Interviewer: The target is a thioredoxin-dependent peroxiredoxin, with this sequence: MTLVEGQKAPDFSLVNDKGEQVQLADFRGKYVILYFYPKDMTPGCTTEACDFRDKHDDFSQLNAVVLGVSPDDAQKHTKFIDKHGLPFSLLVDEDHAVAEAYGVWVLKKMYGREYMGIERSTFLIDTEGKLVKVWRKVRVKNHIEEVYAFLAKQEEQ

The starting design is a minibinder of 65 residues: QEEERERRMEDMKDYVSIQFMNMLERERERRDEETREFLEELKAMMRELMKEDPGFREHYKEYFQ

A model of the two together, with the target as the first chain:
Amino acid sequence: MTLVEGQKAPDFSLVNDKGEQVQLADFRGKYVILYFYPKDMTPGCTTEACDFRDKHDDFSQLNAVVLGVSPDDAQKHTKFIDKHGLPFSLLVDEDHAVAEAYGVWVLKKMYGREYMGIERSTFLIDTEGKLVKVWRKVRVKNHIEEVYAFLAKQEEQ
Amino acid sequence: QEEERERRMEDMKDYVSIQFMNMLERERERRDEETREFLEELKAMMRELMKEDPGFREHYKEYFQ
């Protein structure tokens, strides 16, 4: 089932990098920028995380929090956060159940191989838990600027 | 043309980086021939990328000593 804007974002309860339980419902009253990426410490995922880091204060001024999700465990997330000074939580989805619920655990075909993996994606969830914008098959270049521009327009209205 | 070449390079770097790290983890958990063979395939692709991308080479050099 493909998620569309206007729908309630699927609930989740995941452990973060610090071992704390994080639920989507914890963020009512704030926008949530929930992004899915395939693997800690890889170049593309690092650029994406650092771009979110560099815009973190700007997102906070718009009443938004950033949450990253990947199948990596909490120890890997902690190392990734520490190495790059990431100011937001990374959530552990080792069994990809939340990625499945969001429709971003997909079959990929590359270089003669087929495998299941995370489709790089970003979900903007409003203060009431509803999806207001979905970015799928994300290319990292200029993505965070695009997310910020969209959210800034939402706040002006 | 140049923008399309850049996209293909980024896609290849993304693919090999993700698969390499995943297969290394699988190999550490359980030795199997298929994983080892795939790792060698991925390493070959990475070596070609390393020739053209110094940042990629610096990031992964420790895995090739």
């Amino acid at each position: 089932m493909t998620l569309v804007e206007g729908q309630k974002a699927p609930d989740f309860s995941l452990v973060n990098d610090k071992g704390e339980q994080v639920q989507l419902a914890d963020f009512r009253g704030k926008y949530v920028i929930l992004y899915f990426y395939p693997k800690d410490m890889t170049p593309g995922c690092t650029t994406e995380a650092c771009d979110f880091r560099d815009k973190h204060d700007d997102f906070s001024q718009l009443n938004a929090v950033v949450l990253g999700v990947s199948p990596d465990d909490a120890q890997k997330h902690t190392k990734f956060i520490d190495k790059h000074g990431l100011p937001f939580s990374l959530l552990v989805d080792e069994d990809h159940a939340v990625a499945e619920a969001y429709g971003v655990w997909v079959l990929k075909k590359m270089y003669g191989r087929e495998y299941m993996g995370i489709e790089r994606s970003t979900f903007l969830i409003d203060t009431e838990g509803k999806l207001v914008k979905v970015w799928r098959k994300v290319r990292v270049k200029n993505h965070i600027e695009e997310v910020y521009a969209f959210l800034a327009k939402q706040e002006e209205q | 043309q140049e923008e399309e070449r850049e996209r293909r390079m980024e896609d290849m770097k993304d693919y090999v980086s993700i698969q390499f790290m995943n297969m290394l983890e699988r190999e550490r958990e359980r030795r199997d021939e298929e994983t080892r063979e795939f790792l060698e395939e991925l390493k070959a692709m990475m070596r070609e990328l390393m020739k053209e991308d110094p940042g990629f080479r610096e990031h992964y050099k420790e895995y090739f000593q």

How does it sit on the target?

Designer: All structures and binding changes here are computed predictions, not measurements. The binder has three helices, and helix 1 supplies most of the interface. Its Asp11, Asp14 and Glu25 form salt bridges with the target's Arg139, Arg120, and Lys39 and Lys76, respectively, while the residues between them rest on target loops. Helix 2 meets the target's Tyr111 and Arg113, and helix 3 lies against its Met41 and Pro43.

Interviewer: Each round starts from the best design so far, the template. What comes of changing the binder's leucine 24 to isoleucine?

Designer: It ranks about the same, so leucine stays. Neither side chain makes lasting contact with the target from this helix 1 position, and the two are alike in size and hydrophobicity.

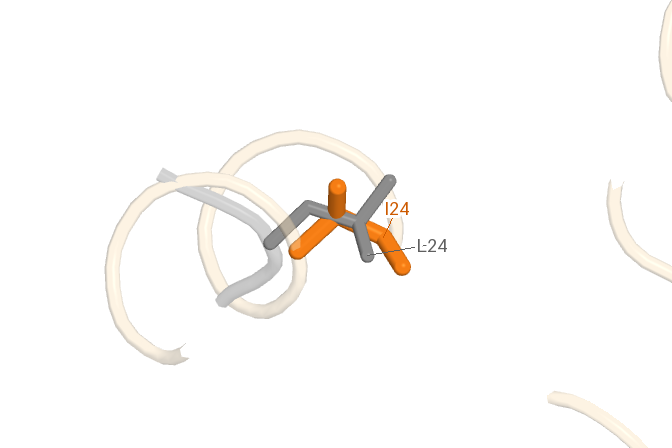
Leucine 24 to isoleucine, with the old side chain gray and the new one orange; target residues, blue in close-ups, are too distant to appear here. These views use one predicted model apiece and draw its polar contacts as dashes; the text follows the consensus of the predictions, so the two can differ.

Interviewer: What about tyrosine 60 to tryptophan, in helix 3?

Designer: Predicted binding is stronger, and this becomes the template. Both rings lie against the target's Pro43, but the broader indole may cover the proline better. The binder's Phe56 now reaches Pro43 as well, while its Gln19 loses contact with the target's Tyr115.

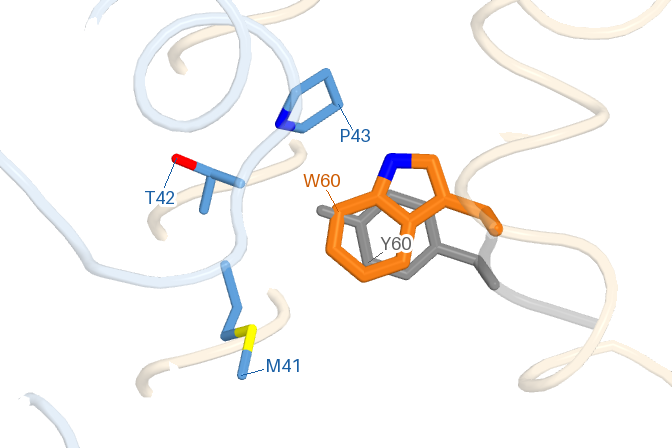
Tyrosine 60 to tryptophan, with target Met41, Thr42 and Pro43.

Interviewer: And its neighbour, histidine 59 to lysine?

Designer: The ranking hardly moves, and the template keeps histidine. Lysine preserves the hydrogen bond to the target's Met41 backbone and the contact with Pro43, though not with Thr42. Other packing contacts come and go, with no apparent net benefit.

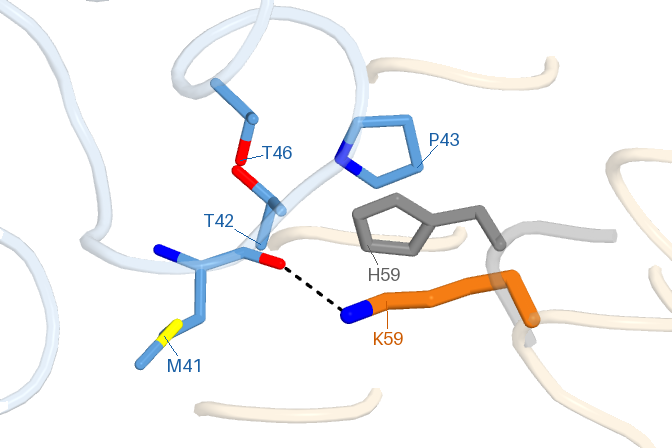
Histidine 59 to lysine, with target Met41, Thr42, Pro43 and Thr46.

Interviewer: How does serine 17 to alanine fare, in helix 1?

Designer: It ranks far worse, so serine stays. Both residues sit against the target's Thr42, and the contacts do not explain the drop. The hydroxyl may matter in this spot, but that is only an inference.

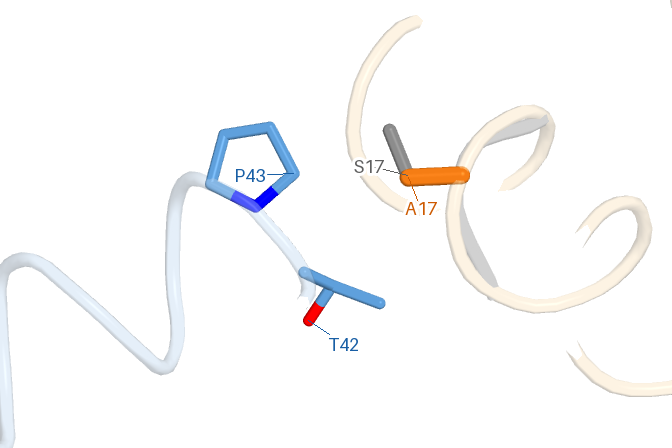
Serine 17 to alanine, beside target Thr42 and Pro43.

Interviewer: What happens on changing aspartate 11 to threonine, in the same helix?

Designer: Predicted binding is essentially unchanged, and aspartate remains. The salt bridge to the target's Arg139 disappears, and threonine leans on its Met110 instead. The binder's Ser17 and Gln19 also gain contacts with target Pro43 and Tyr115, respectively, so new packing may offset the lost charge pair.

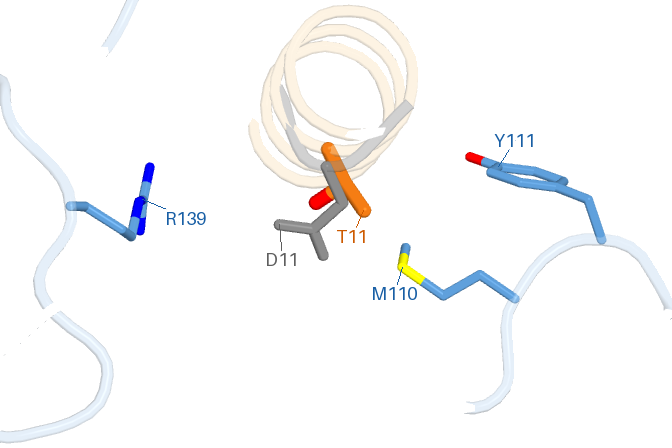
Aspartate 11 to threonine, with target Met110, Tyr111 and Arg139.

Interviewer: And one helical turn along, tyrosine 15 to lysine?

Designer: This ranks level with the template and is not carried forward. Tyrosine lies across the target's Met110, Tyr111 and Tyr115. Lysine keeps only Met110 of these, but adds a hydrogen bond to the backbone of target Lys109. The binder's Met12 and Gln19 pick up packing on the same loop, which may compensate for the missing ring.

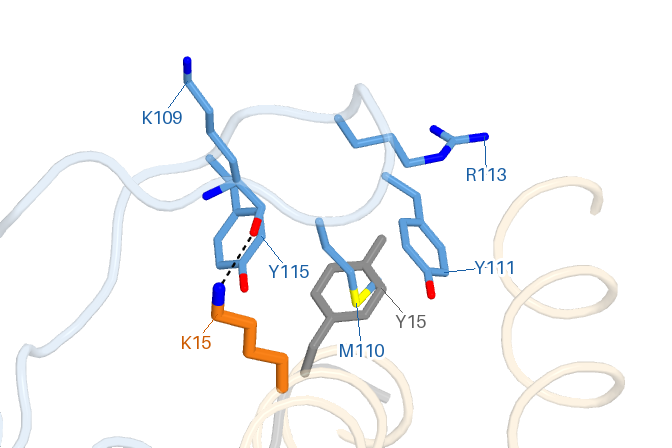
Tyrosine 15 to lysine, with target Lys109, Met110, Tyr111 and Tyr115.

Interviewer: What does aspartate 11 to tryptophan do?

Designer: Predicted binding is weaker, so the replacement is dropped. Tryptophan gives up the bridge to the target's Arg139 and only grazes its Met110. Since threonine loses that bridge at no real cost, the likely difference is that the bulky ring offers little packing in return.

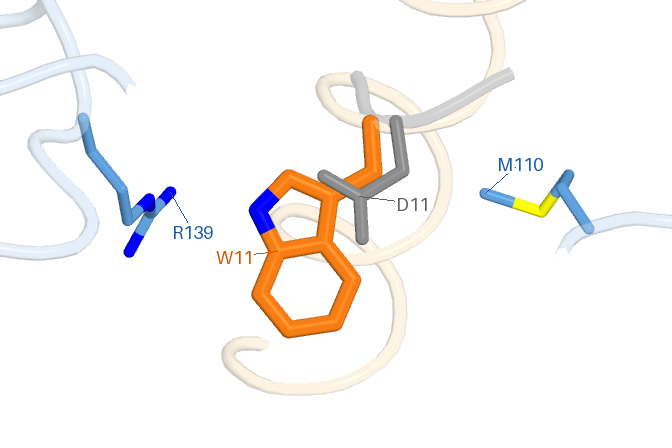
Aspartate 11 to tryptophan, with target Met110 and Arg139.

Interviewer: Suppose two replacements come together: glutamate 10 to glycine and glutamate 41 to aspartate.

Designer: The pair ranks far worse, and both glutamates stay. In the template, Glu10 on helix 1 pairs with the target's Arg139, and Glu41 on helix 2 with its Arg113. Neither new residue holds on to the target. Glycine has no charge and can destabilize a helix, while aspartate may be too short to reach. The loss cannot be assigned to either alone.

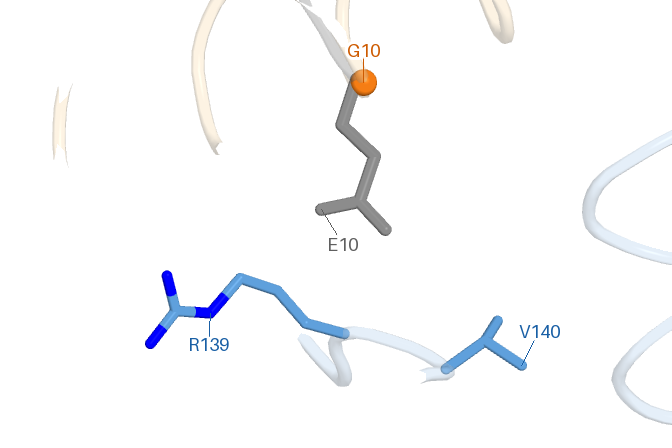
Glutamate 10 to glycine, with target Arg139 and Val140.

Interviewer: How about glutamate 25 to asparagine, in helix 1?

Designer: Predicted binding is much weaker, and the template stands. Glutamate bridges the target's Lys39 and Lys76, despite the like charge of target Asp72 nearby. Asparagine, shorter and neutral, just brushes the two lysines. This round cannot separate lost reach from lost charge.

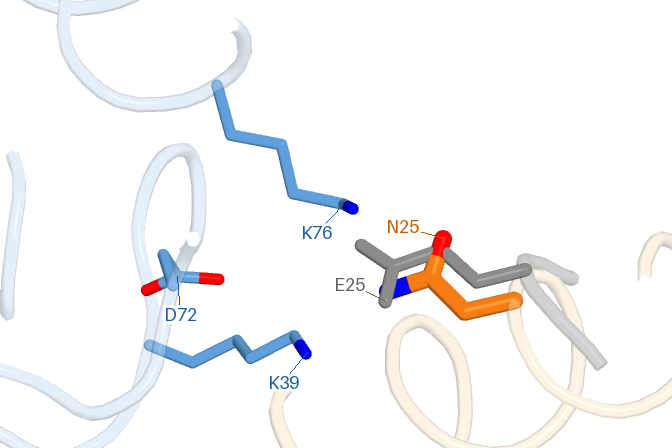
Glutamate 25 to asparagine, with target Lys39, Asp72 and Lys76.

Interviewer: In helix 2, what follows from phenylalanine 38 to tyrosine?

Designer: The design ranks better and becomes the template. Either ring rests against the target's Arg113. Tyrosine may suit that charged neighbour by offering a polar edge as well as an aromatic face, though no new hydrogen bond appears. Elsewhere, binder Gln19 regains target Tyr115 and binder Glu25 loses its packing against target Lys76, so the source of the gain is uncertain.

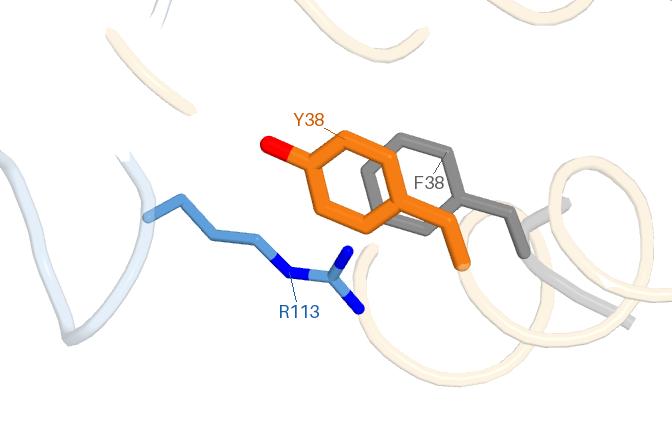
Phenylalanine 38 to tyrosine, beside target Arg113.

Interviewer: What about valine 16 to alanine together with histidine 59 to phenylalanine?

Designer: Predicted binding is stronger, and both replacements enter the template. Position 16, in helix 1, has no stable target contact before or after. At 59, phenylalanine gives up the hydrogen bond to the target's Met41 backbone but spreads across Met41, Thr42 and Pro43. Binder Glu25 also settles back against target Lys76. Wider nonpolar coverage could help, as could alanine's preference for helices, but neither replacement is isolated.

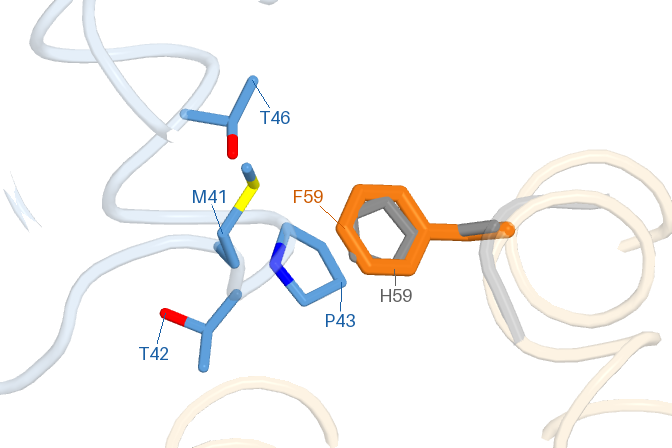
Histidine 59 to phenylalanine, with target Met41, Thr42, Pro43 and Thr46.

Interviewer: And phenylalanine 56 to histidine, in helix 3?

Designer: That ranks worse, so phenylalanine is retained. Its ring sits against the target's Pro43, which the smaller, more polar histidine scarcely reaches. The binder's Ser17 also loses contact with target Thr42. This suggests that the proline is better served by a nonpolar ring here.

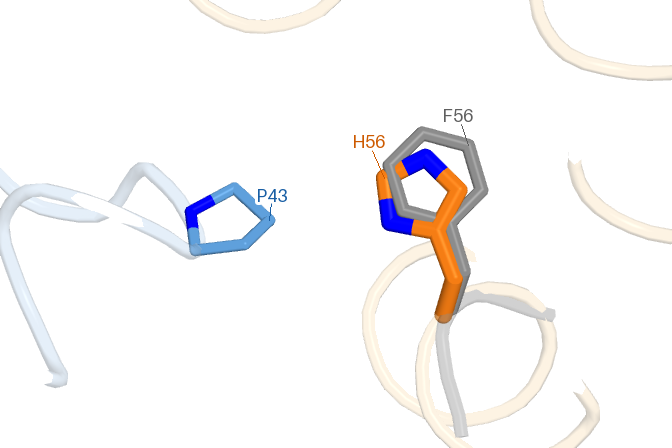
Phenylalanine 56 to histidine, beside target Pro43.

Interviewer: In helix 1, how do methionine 21 to valine and glutamate 25 to lysine fare together?

Designer: Predicted binding is weaker, and neither is kept. Valine maintains methionine's contacts with the target's Lys39 and Thr42. Lysine at 25 loses the bridges to target Lys39 and Lys76, and binder Asn22 no longer lies against Lys39. A positive charge facing two lysines is a plausible cause, but valine may contribute too.

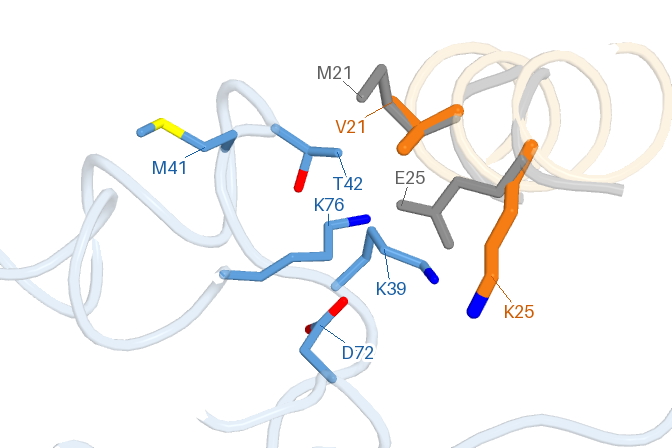
Methionine 21 to valine and glutamate 25 to lysine, with target Lys39, Thr42, Asp72 and Lys76.

Interviewer: What of glutamate 25 to glutamine?

Designer: It ranks about the same, and glutamate stays. Glutamine exchanges the salt bridges for hydrogen bonds to the same target residues, Lys39 and Lys76, and removes the like charge near Asp72. Set beside asparagine, which carries the same amide on a shorter chain, it suggests that reaching the lysines matters more than having a negative charge.

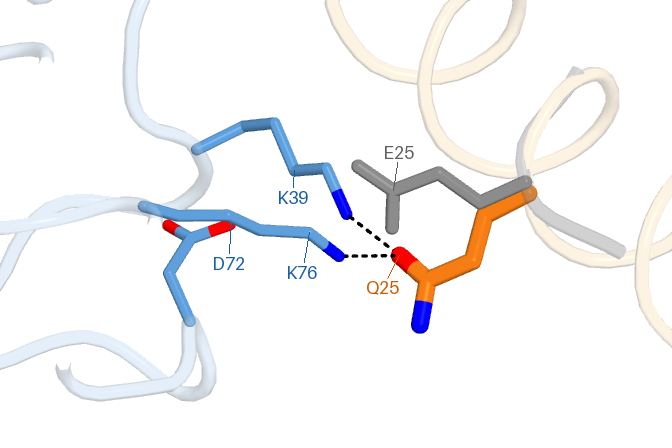
Glutamate 25 to glutamine, with target Lys39, Asp72 and Lys76.

Interviewer: How does glycine 55 to glutamate turn out, in helix 3?

Designer: There is no appreciable change in predicted binding, so glycine remains. Neither residue engages the target steadily, and the added charge finds no partner there.

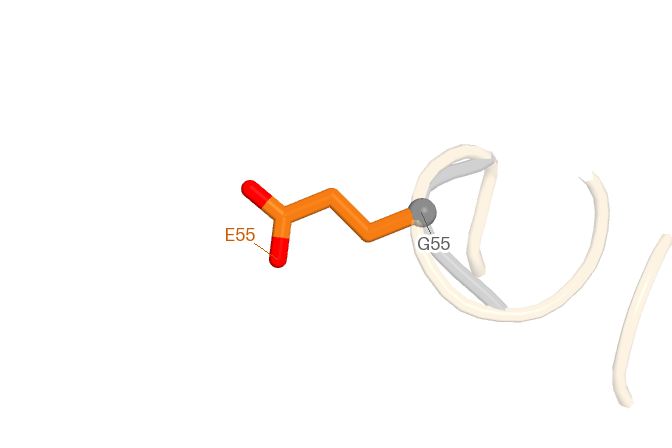
Glycine 55 to glutamate, with no target residue near enough to be drawn.

Interviewer: And glutamate 6 to asparagine, early in helix 1?

Designer: The design ranks alongside the template, which is unchanged. This glutamate has no persistent target contact to lose, and asparagine creates none.

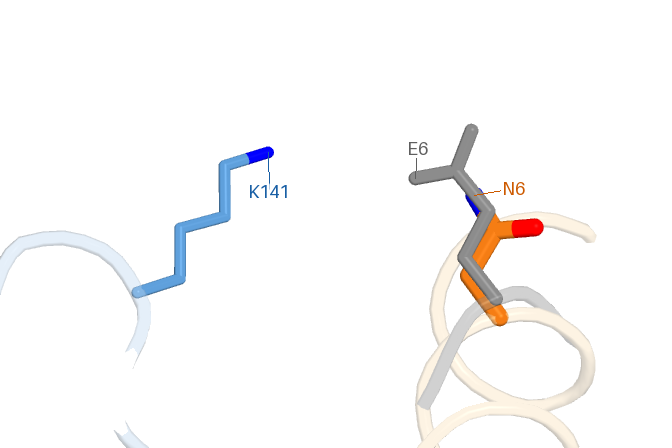
Glutamate 6 to asparagine, with target Lys141.

Interviewer: What about isoleucine 18 to valine, midway along that helix?

Designer: Predicted binding holds about steady, and isoleucine stays. Valine is one carbon smaller yet still fits against the target's Pro38 and Lys39, so that carbon seems to add little.

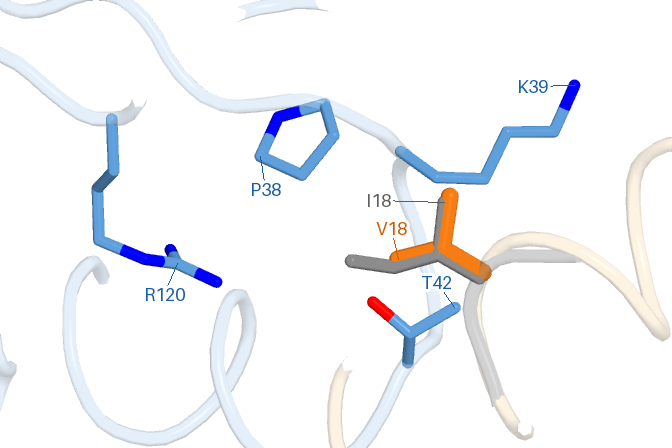
Isoleucine 18 to valine, with target Pro38, Lys39, Thr42 and Arg120.

Interviewer: What happens with glutamate 6 to isoleucine?

Designer: It ranks much the same and is not adopted. Like glutamate and asparagine, isoleucine forms no lasting contact with the target, which probably explains why charged, polar and hydrophobic side chains do similarly here.

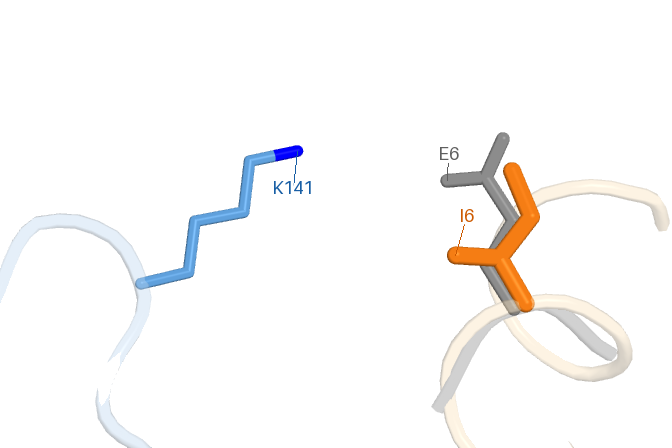
Glutamate 6 to isoleucine, with target Lys141.

Interviewer: Which design is best overall?

Designer: The one combining tyrosine 60 to tryptophan, phenylalanine 38 to tyrosine, valine 16 to alanine and histidine 59 to phenylalanine. It ranks far better than the start, and its interface is predicted with confidence. Its sequence is: QEEERERRMEDMKDYASIQFMNMLERERERRDEETREYLEELKAMMRELMKEDPGFREFWKEYFQ

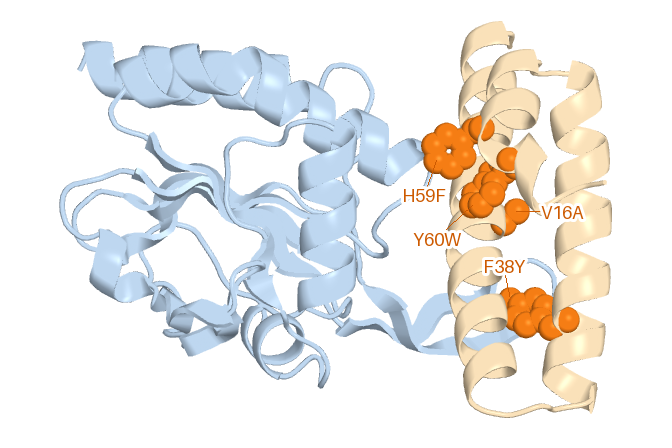
The whole final complex, with the target pale blue, the binder pale orange and the side chains that differ from the start as orange spheres.

Interviewer: So what does this target want from a binder?

Designer: The predictions favor aromatic cover over the target's loop from Met41 to Pro43, supplied by the binder's Phe56, Phe59 and Trp60, although Phe59's benefit is seen only together with Ala16. Beside that loop, they strongly prefer serine to alanine at binder position 17. Against the target's Arg113, they favor tyrosine at 38, with Glu41 providing a salt bridge.

Along helix 1, they favor a long side chain at 25 that can accept hydrogen bonds from the target's Lys39 and Lys76, either glutamate or glutamine. The binder's Asp14 pairs with target Arg120 in both the starting and final designs, though no round tests it. Other contact positions have some freedom: threonine is tolerated at 11, lysine at 15 and valine at 18. The replacements at 6, 24 and 55, which lack steady target contacts, make little difference.

The predictions disfavor tryptophan at 11, histidine at 56 and especially asparagine at 25. They also count against valine at 21 combined with lysine at 25, and strongly against glycine at 10 combined with aspartate at 41, which strips salt bridges from the target's Arg139 and Arg113 at once.